Recognition of a nitrite reductase subunit by a nanobody

The target is the small subunit of assimilatory nitrite reductase [NAD(P)H] from Paenibacillaceae.

Target sequence: MLHPVAEQLVCFYEIGNIDDFPKKVGRVVCVEETEVALFRLDDDQFYAVANRNPHPRGGTLVDGIVSDLFLYDPLYDWKISLVDGTVQAPDRGQVEVYPVVVEGKTVKLGLPACDNFLS

Starting nanobody, numbered sequentially along the chain: QVQLQESGGGLVQAGGSLRLSCAASGIIISTHYAAWYRQTPGKQRERIAIILIGGKTKYVDSVKGRFTISRDDAKNTMYLQMNSLIPEDTAVYYCNLFRFPGDLVEDFWGRGTQVTVSS

Predicted starting complex, target first:
Amino acid sequence: MLHPVAEQLVCFYEIGNIDDFPKKVGRVVCVEETEVALFRLDDDQFYAVANRNPHPRGGTLVDGIVSDLFLYDPLYDWKISLVDGTVQAPDRGQVEVYPVVVEGKTVKLGLPACDNFLS
Amino acid sequence: QVQLQESGGGLVQAGGSLRLSCAASGIIISTHYAAWYRQTPGKQRERIAIILIGGKTKYVDSVKGRFTISRDDAKNTMYLQMNSLIPEDTAVYYCNLFRFPGDLVEDFWGRGTQVTVSS
């Protein structure tokens, strides 16, 4: 079921100003010990994925090349959707994707809620 | 059609153990965040354990050290091992899969299984 991001599923953290992020260049952002590769696209849309290559041999994703809505990883040339984190055929895999919202000029990264505030 | 089915709930004496299972069909567990929630009457549903897409697990303080979330990708099933149960653990337990396509949430829920811990 698709719906807007719900607070009880996601905690948002301020990670900077929109002007701090060059277009189509990956930036490492660390929040709550989670290392994220953040990519800003031409329309001021942001996409965030775990900075951990889904390839069995590992590595990072931040130095990958973005074209359209796909990330081409820097080590193995795997094509990864920035929208849902799926590795495209013929390869197989999944990368964790995080929501990013922009409020005014403030960029916020969403992480799955750690929960204690729901009880 | 996506279906999540919990099993393994029931009545257990305090100090005992249960293992809950969540079998998924029509969806691949390893491509989503996988979580267990619980709910007591009159309270909001609480996320108590989560597996991130990369496999890292997190727990609320009230269950940390007693509960273990896991998954078996070959069986497309996730589990919650619950040890050292106390009456306060009495609740309906739900399995949940979710991810963030873009700035939306796609989530799926099981029907729930009752766990009752008697003193």

All structures and binding outcomes described here are computed predictions, not measurements.

1. The edit L52S, in CDR2, lowers predicted affinity relative to the starting design, which is the first parent. The leucine only grazes target E96 and P112, yet with serine the binder cannot be placed reliably. A small polar side chain may leave too much of this surface uncovered.

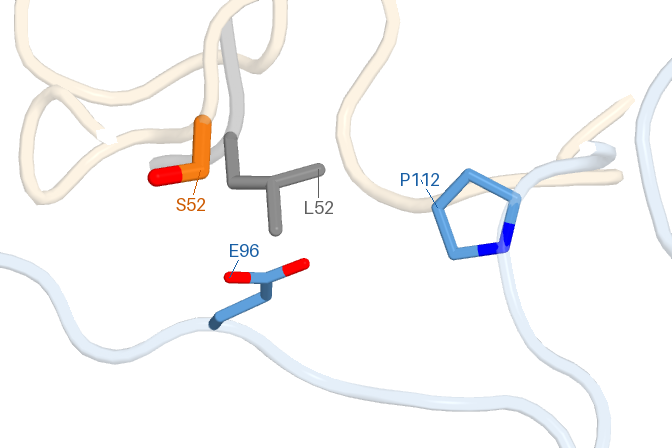
L52S laid onto the parent's pose, with the old side chain in gray, the new one in orange, and target E96 and P112 in blue. Throughout, dashed lines are the polar contacts of just the one model drawn; a bond that most other predictions lack is treated as absent in the text.

2. With I50P, also in CDR2, the modelled interface deteriorates. The parent's isoleucine rests against target P112, whereas the variant has no dependable binding geometry. Proline removes a branched hydrophobic side chain and restricts the backbone, and either effect could be responsible.

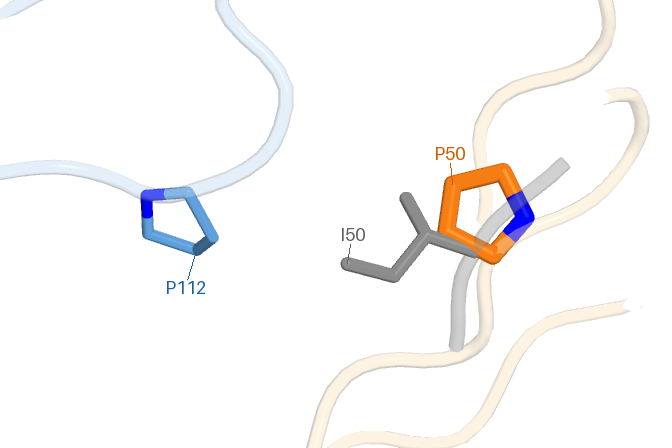
I50P beside target P112.

3. Predicted affinity is lower for F100Y, in CDR3. Phenylalanine lies against target V10 and P99, and adding a hydroxyl leaves the binder's placement uncertain. These nonpolar neighbours probably offer little to compensate a polar group for losing its water. The parent is unchanged.

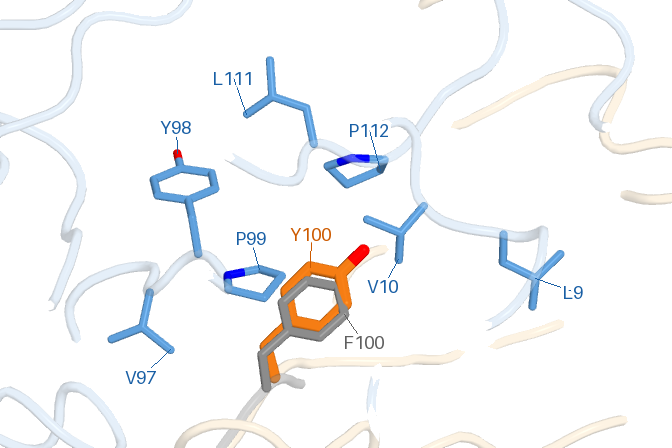
F100Y among target residues including V10, P99 and P112.

4. L52Y improves the modelled interface greatly, and this variant becomes the parent. Where leucine made only glancing contact, tyrosine presses against target E96 and P112 and hydrogen-bonds to the P112 backbone. Binder R47 and I50 gain contact with target C114, and the backbone of binder I53 bonds to target E96, although CDR3 gives up contacts with target V83 and L9. Taken with L52S, the result suggests that this position rewards a side chain long enough to reach the target.

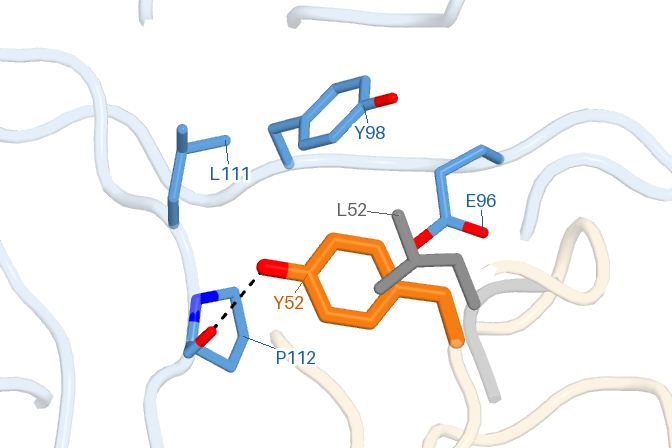
L52Y with target E96, Y98, L111 and P112.

5. The CDR1 edit Y33R gives much lower predicted affinity. The parent's tyrosine contacts target E96 and P112 and forms hydrogen bonds to E96 and the V97 backbone. Arginine might seem a natural partner for the glutamate, but no convincing complex emerges. A flexible, charged chain is apparently a poor substitute for the ring.

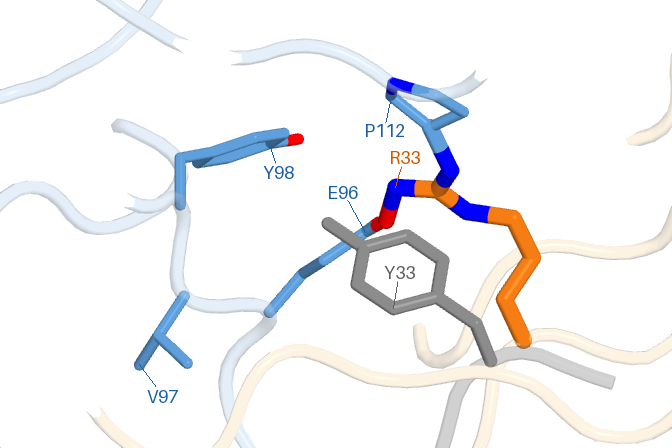
Y33R with target E96, V97, Y98 and P112.

6. Under Y33V, the modelled interface deteriorates. Valine still touches target E96 but loses P112 and the tyrosine's hydrogen bonds. The binder shifts, regaining CDR3 contacts with target V83 and L9 while losing those with C114. Valine seems too short to span the surface the ring covers, and the parent stands.

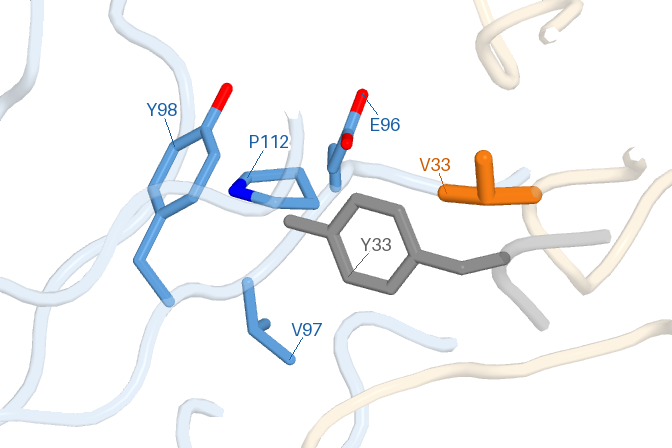
Y33V near target E96, V97, Y98 and P112.

7. Predicted affinity falls sharply with D107Y, in CDR3. The aspartate lies against target H3 and hydrogen-bonds to it, while its backbone pairs with that of target M1. Tyrosine contacts target H3 and L9 but makes neither bond, and the binder moves, its R47 and I50 losing contact with target C114. The added nonpolar surface appears not to repay the lost polar pairing and the displacement.

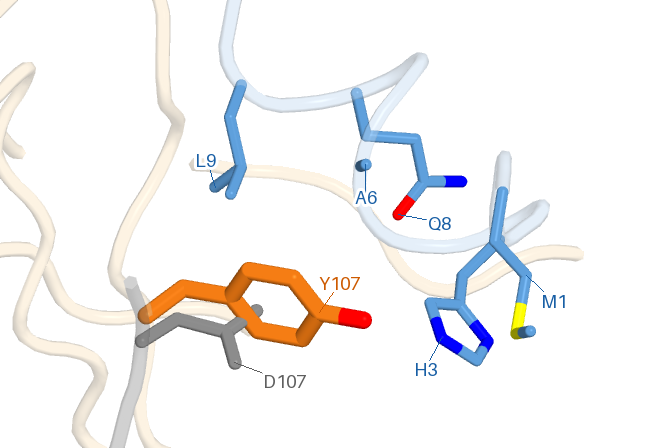
D107Y with target residues including M1, H3 and L9.

8. I53L, in CDR2, makes the modelled interface deteriorate severely. Isoleucine fits against target Q94 and E96, with its backbone bonded to E96, but the leucine variant has no well-defined placement. Since the two side chains are isomers, shape is the likely cause: branching next to the backbone may set the fit or the loop conformation.

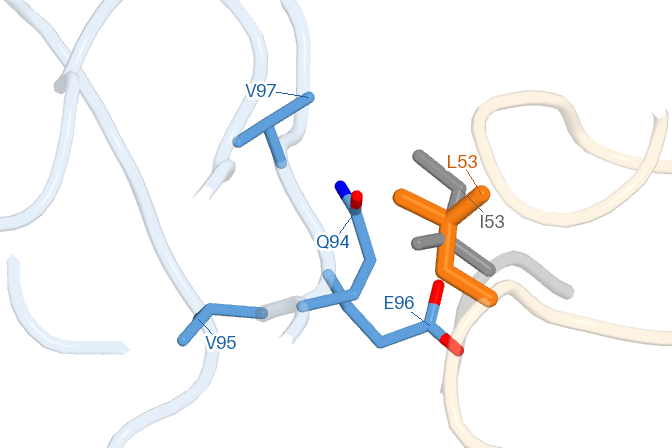
I53L alongside target Q94, V95, E96 and V97.

9. For the neighbouring edit G54S, predicted affinity is far lower. Serine keeps glycine's backbone hydrogen bond to target E96 and adds one from its side chain. The binder shifts, however: its Y33 loses the bond to E96, and its R47 loses contacts with target A113 and C114. The loop may need glycine's small size or conformational freedom more than an extra bond.

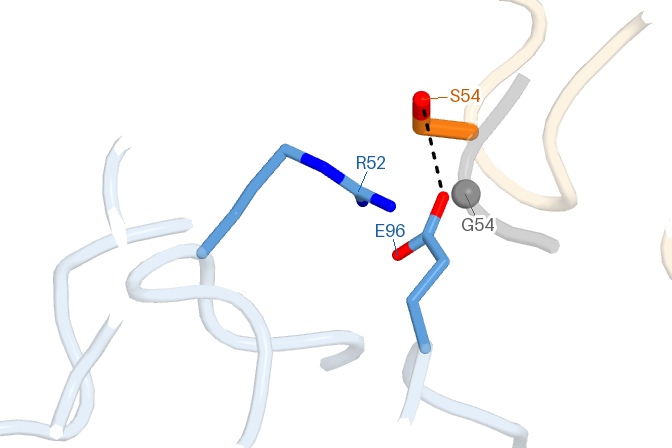
G54S with target R52 and E96.

10. The modelled interface deteriorates greatly with D107F. In place of the aspartate's hydrogen bonds to target M1 and H3, there is no trustworthy arrangement of the two chains. Both aromatic replacements fare badly, which points to ring bulk or loss of the carboxylate rather than to tyrosine's hydroxyl.

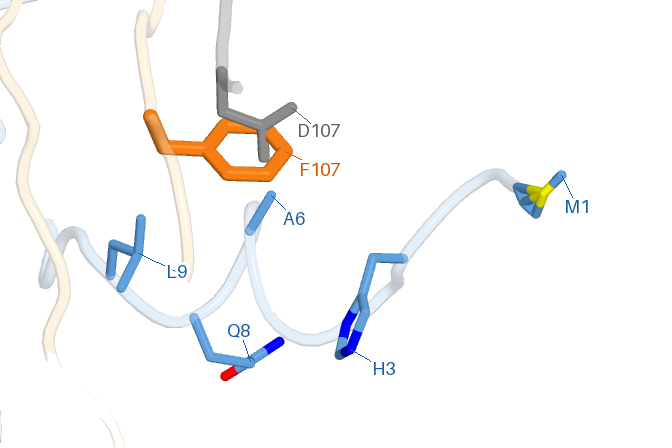
D107F with target residues including M1, H3 and L9.

11. Y33F raises predicted affinity and joins L52Y in the parent. Phenylalanine gives up the hydrogen bonds to target E96 and V97, stays against E96 and P112, and adds contact with target Y98. Elsewhere, binder G102 recovers its backbone bond with target V83, while a salt bridge between binder R99 and target D84 disappears. Together with the arginine and valine variants, this suggests that the ring matters and sits better without a hydroxyl.

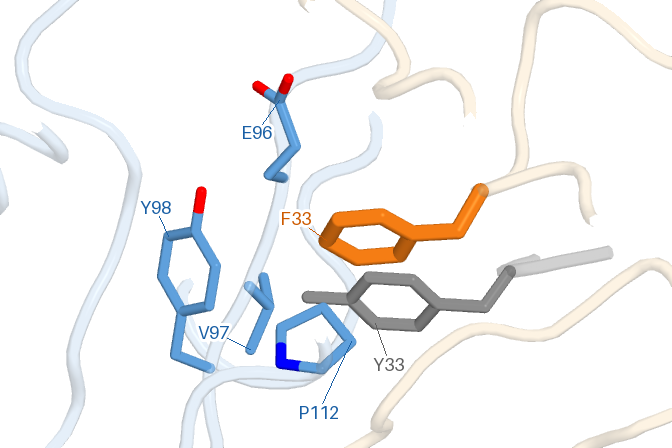
Y33F with target E96, V97, Y98 and P112.

12. With D103L, in CDR3, the modelled interface improves, and the edit is carried forward. Aspartate scarcely reaches target V5, whereas leucine pairs its backbone with that of V5 and leans on target P99. Binder V105 also regains contact with target L9. The benefit could come from these contacts or from removing a charge beside a nonpolar patch.

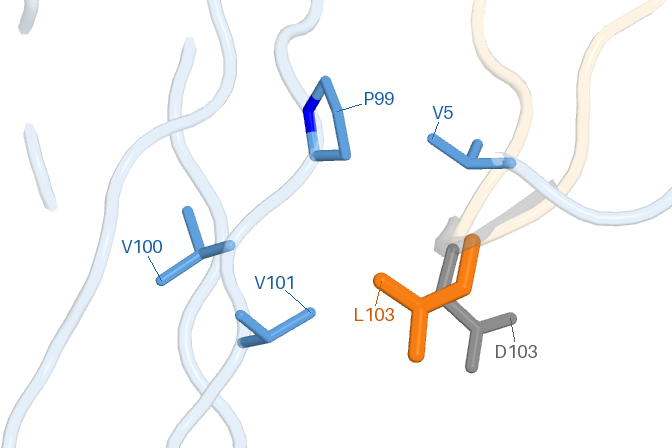
D103L beside target V5, P99, V100 and V101.

13. D107E leaves predicted affinity about the same, so the parent keeps aspartate. Glutamate preserves the backbone bond with target M1 and the hydrogen bond to target H3, and adds some packing against H3. An acidic side chain of either length seems to serve here, as the aromatic ones did not.

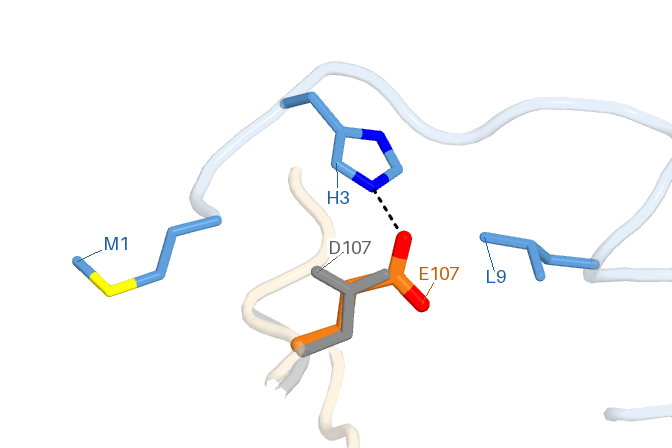
D107E with target M1, H3 and L9.

14. The reversion F33Y makes predicted affinity much lower. Tyrosine contacts target E96 and P112 but loses Y98 and does not recover its earlier hydrogen bonds. Binder Y52 also trades target Y98 for P112. A hydroxyl without a partner may disturb the seating of both rings. The penalty is larger than the earlier gain from Y33F, perhaps because the parent now carries L103.

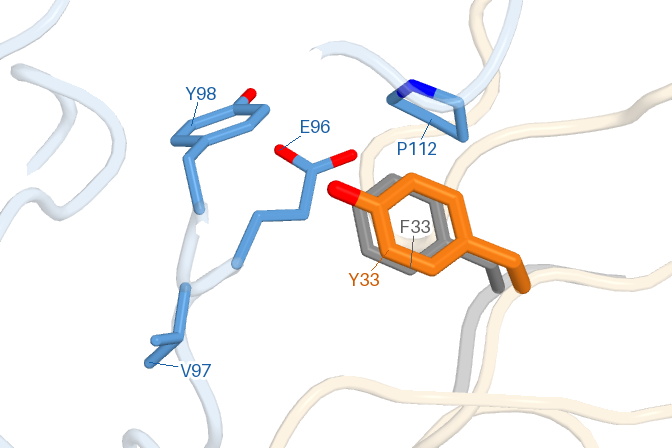
F33Y near target E96, V97, Y98 and P112.

15. The modelled interface is essentially unchanged by G102S, in CDR3, and the edit is not kept. Serine makes the same backbone hydrogen bond with target V83 as glycine does. This main-chain contact appears to leave room for a small side chain, in contrast to the one at binder position 54.

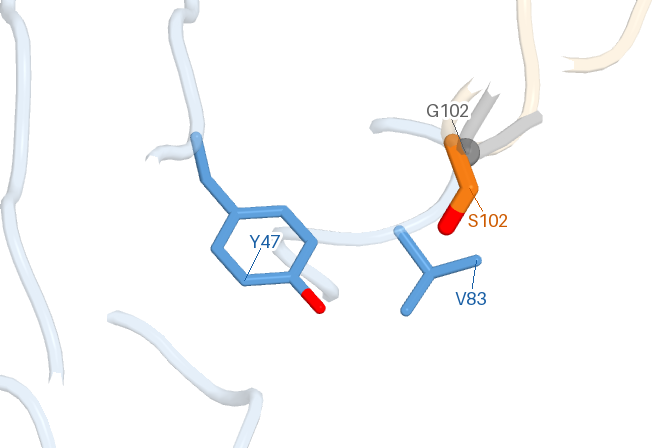
G102S with target Y47 and V83.

16. Predicted affinity holds roughly level with L103G, and the parent retains leucine. Glycine loses the backbone bond to target V5 and only brushes V5 and P99. Binder D107 loses its bond to target M1, while binder Y52, D61 and P101 gain contacts with target A113, L118 and L2, respectively. These gains may compensate, but the result also suggests that D103L helped largely by removing aspartate.

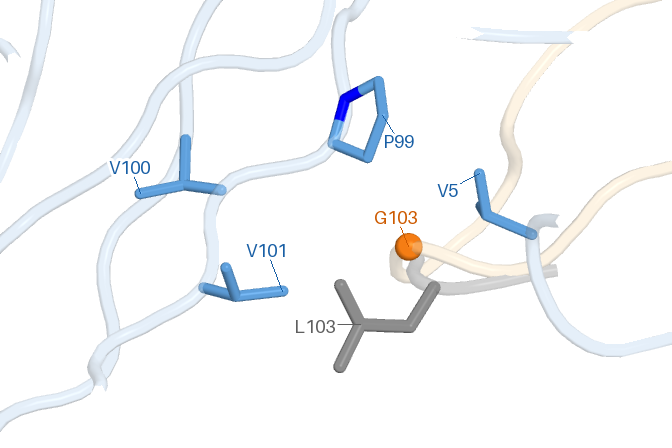
L103G beside target V5, P99, V100 and V101.

The best design is variant 12, which carries Y33F/L52Y/D103L. Its interface is modelled with confidence, and its predicted affinity is far higher than that of the starting nanobody.

Final sequence: QVQLQESGGGLVQAGGSLRLSCAASGIIISTHFAAWYRQTPGKQRERIAIIYIGGKTKYVDSVKGRFTISRDDAKNTMYLQMNSLIPEDTAVYYCNLFRFPGLLVEDFWGRGTQVTVSS

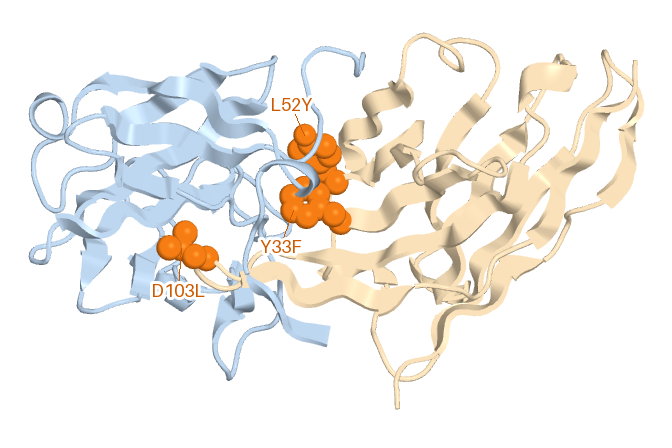
The final complex, with the target in pale blue, the binder in pale orange and the Y33F/L52Y/D103L side chains as orange spheres.

The predictions favor a binder that covers target E96, Y98 and P112 with aromatic rings: phenylalanine at binder position 33 and tyrosine at 52. Around these, they favor keeping binder I50 against target P112, I53 against target Q94 and E96, and glycine at 54. In CDR3, F100 suits the nonpolar surface of target V10 and P99, while the loop's backbone pairs with target M1, H3 and V5. Binder position 107 does best with an acidic residue that can bond to target H3. Position 103 accepts uncharged leucine or glycine, and 102 takes glycine or serine. The final model also sets binder R47, K58, V60 and K64 against target F117 or L118, though no variant tests these positions.

The substitutions to avoid, by the same predictions, are arginine or valine at 33, a ring hydroxyl at 33 or 100, proline at 50, serine at 52 or 54, leucine at 53, aspartate at 103 and an aromatic ring at 107. On this surface, a well-fitted side chain appears to count for more than an additional hydrogen bond.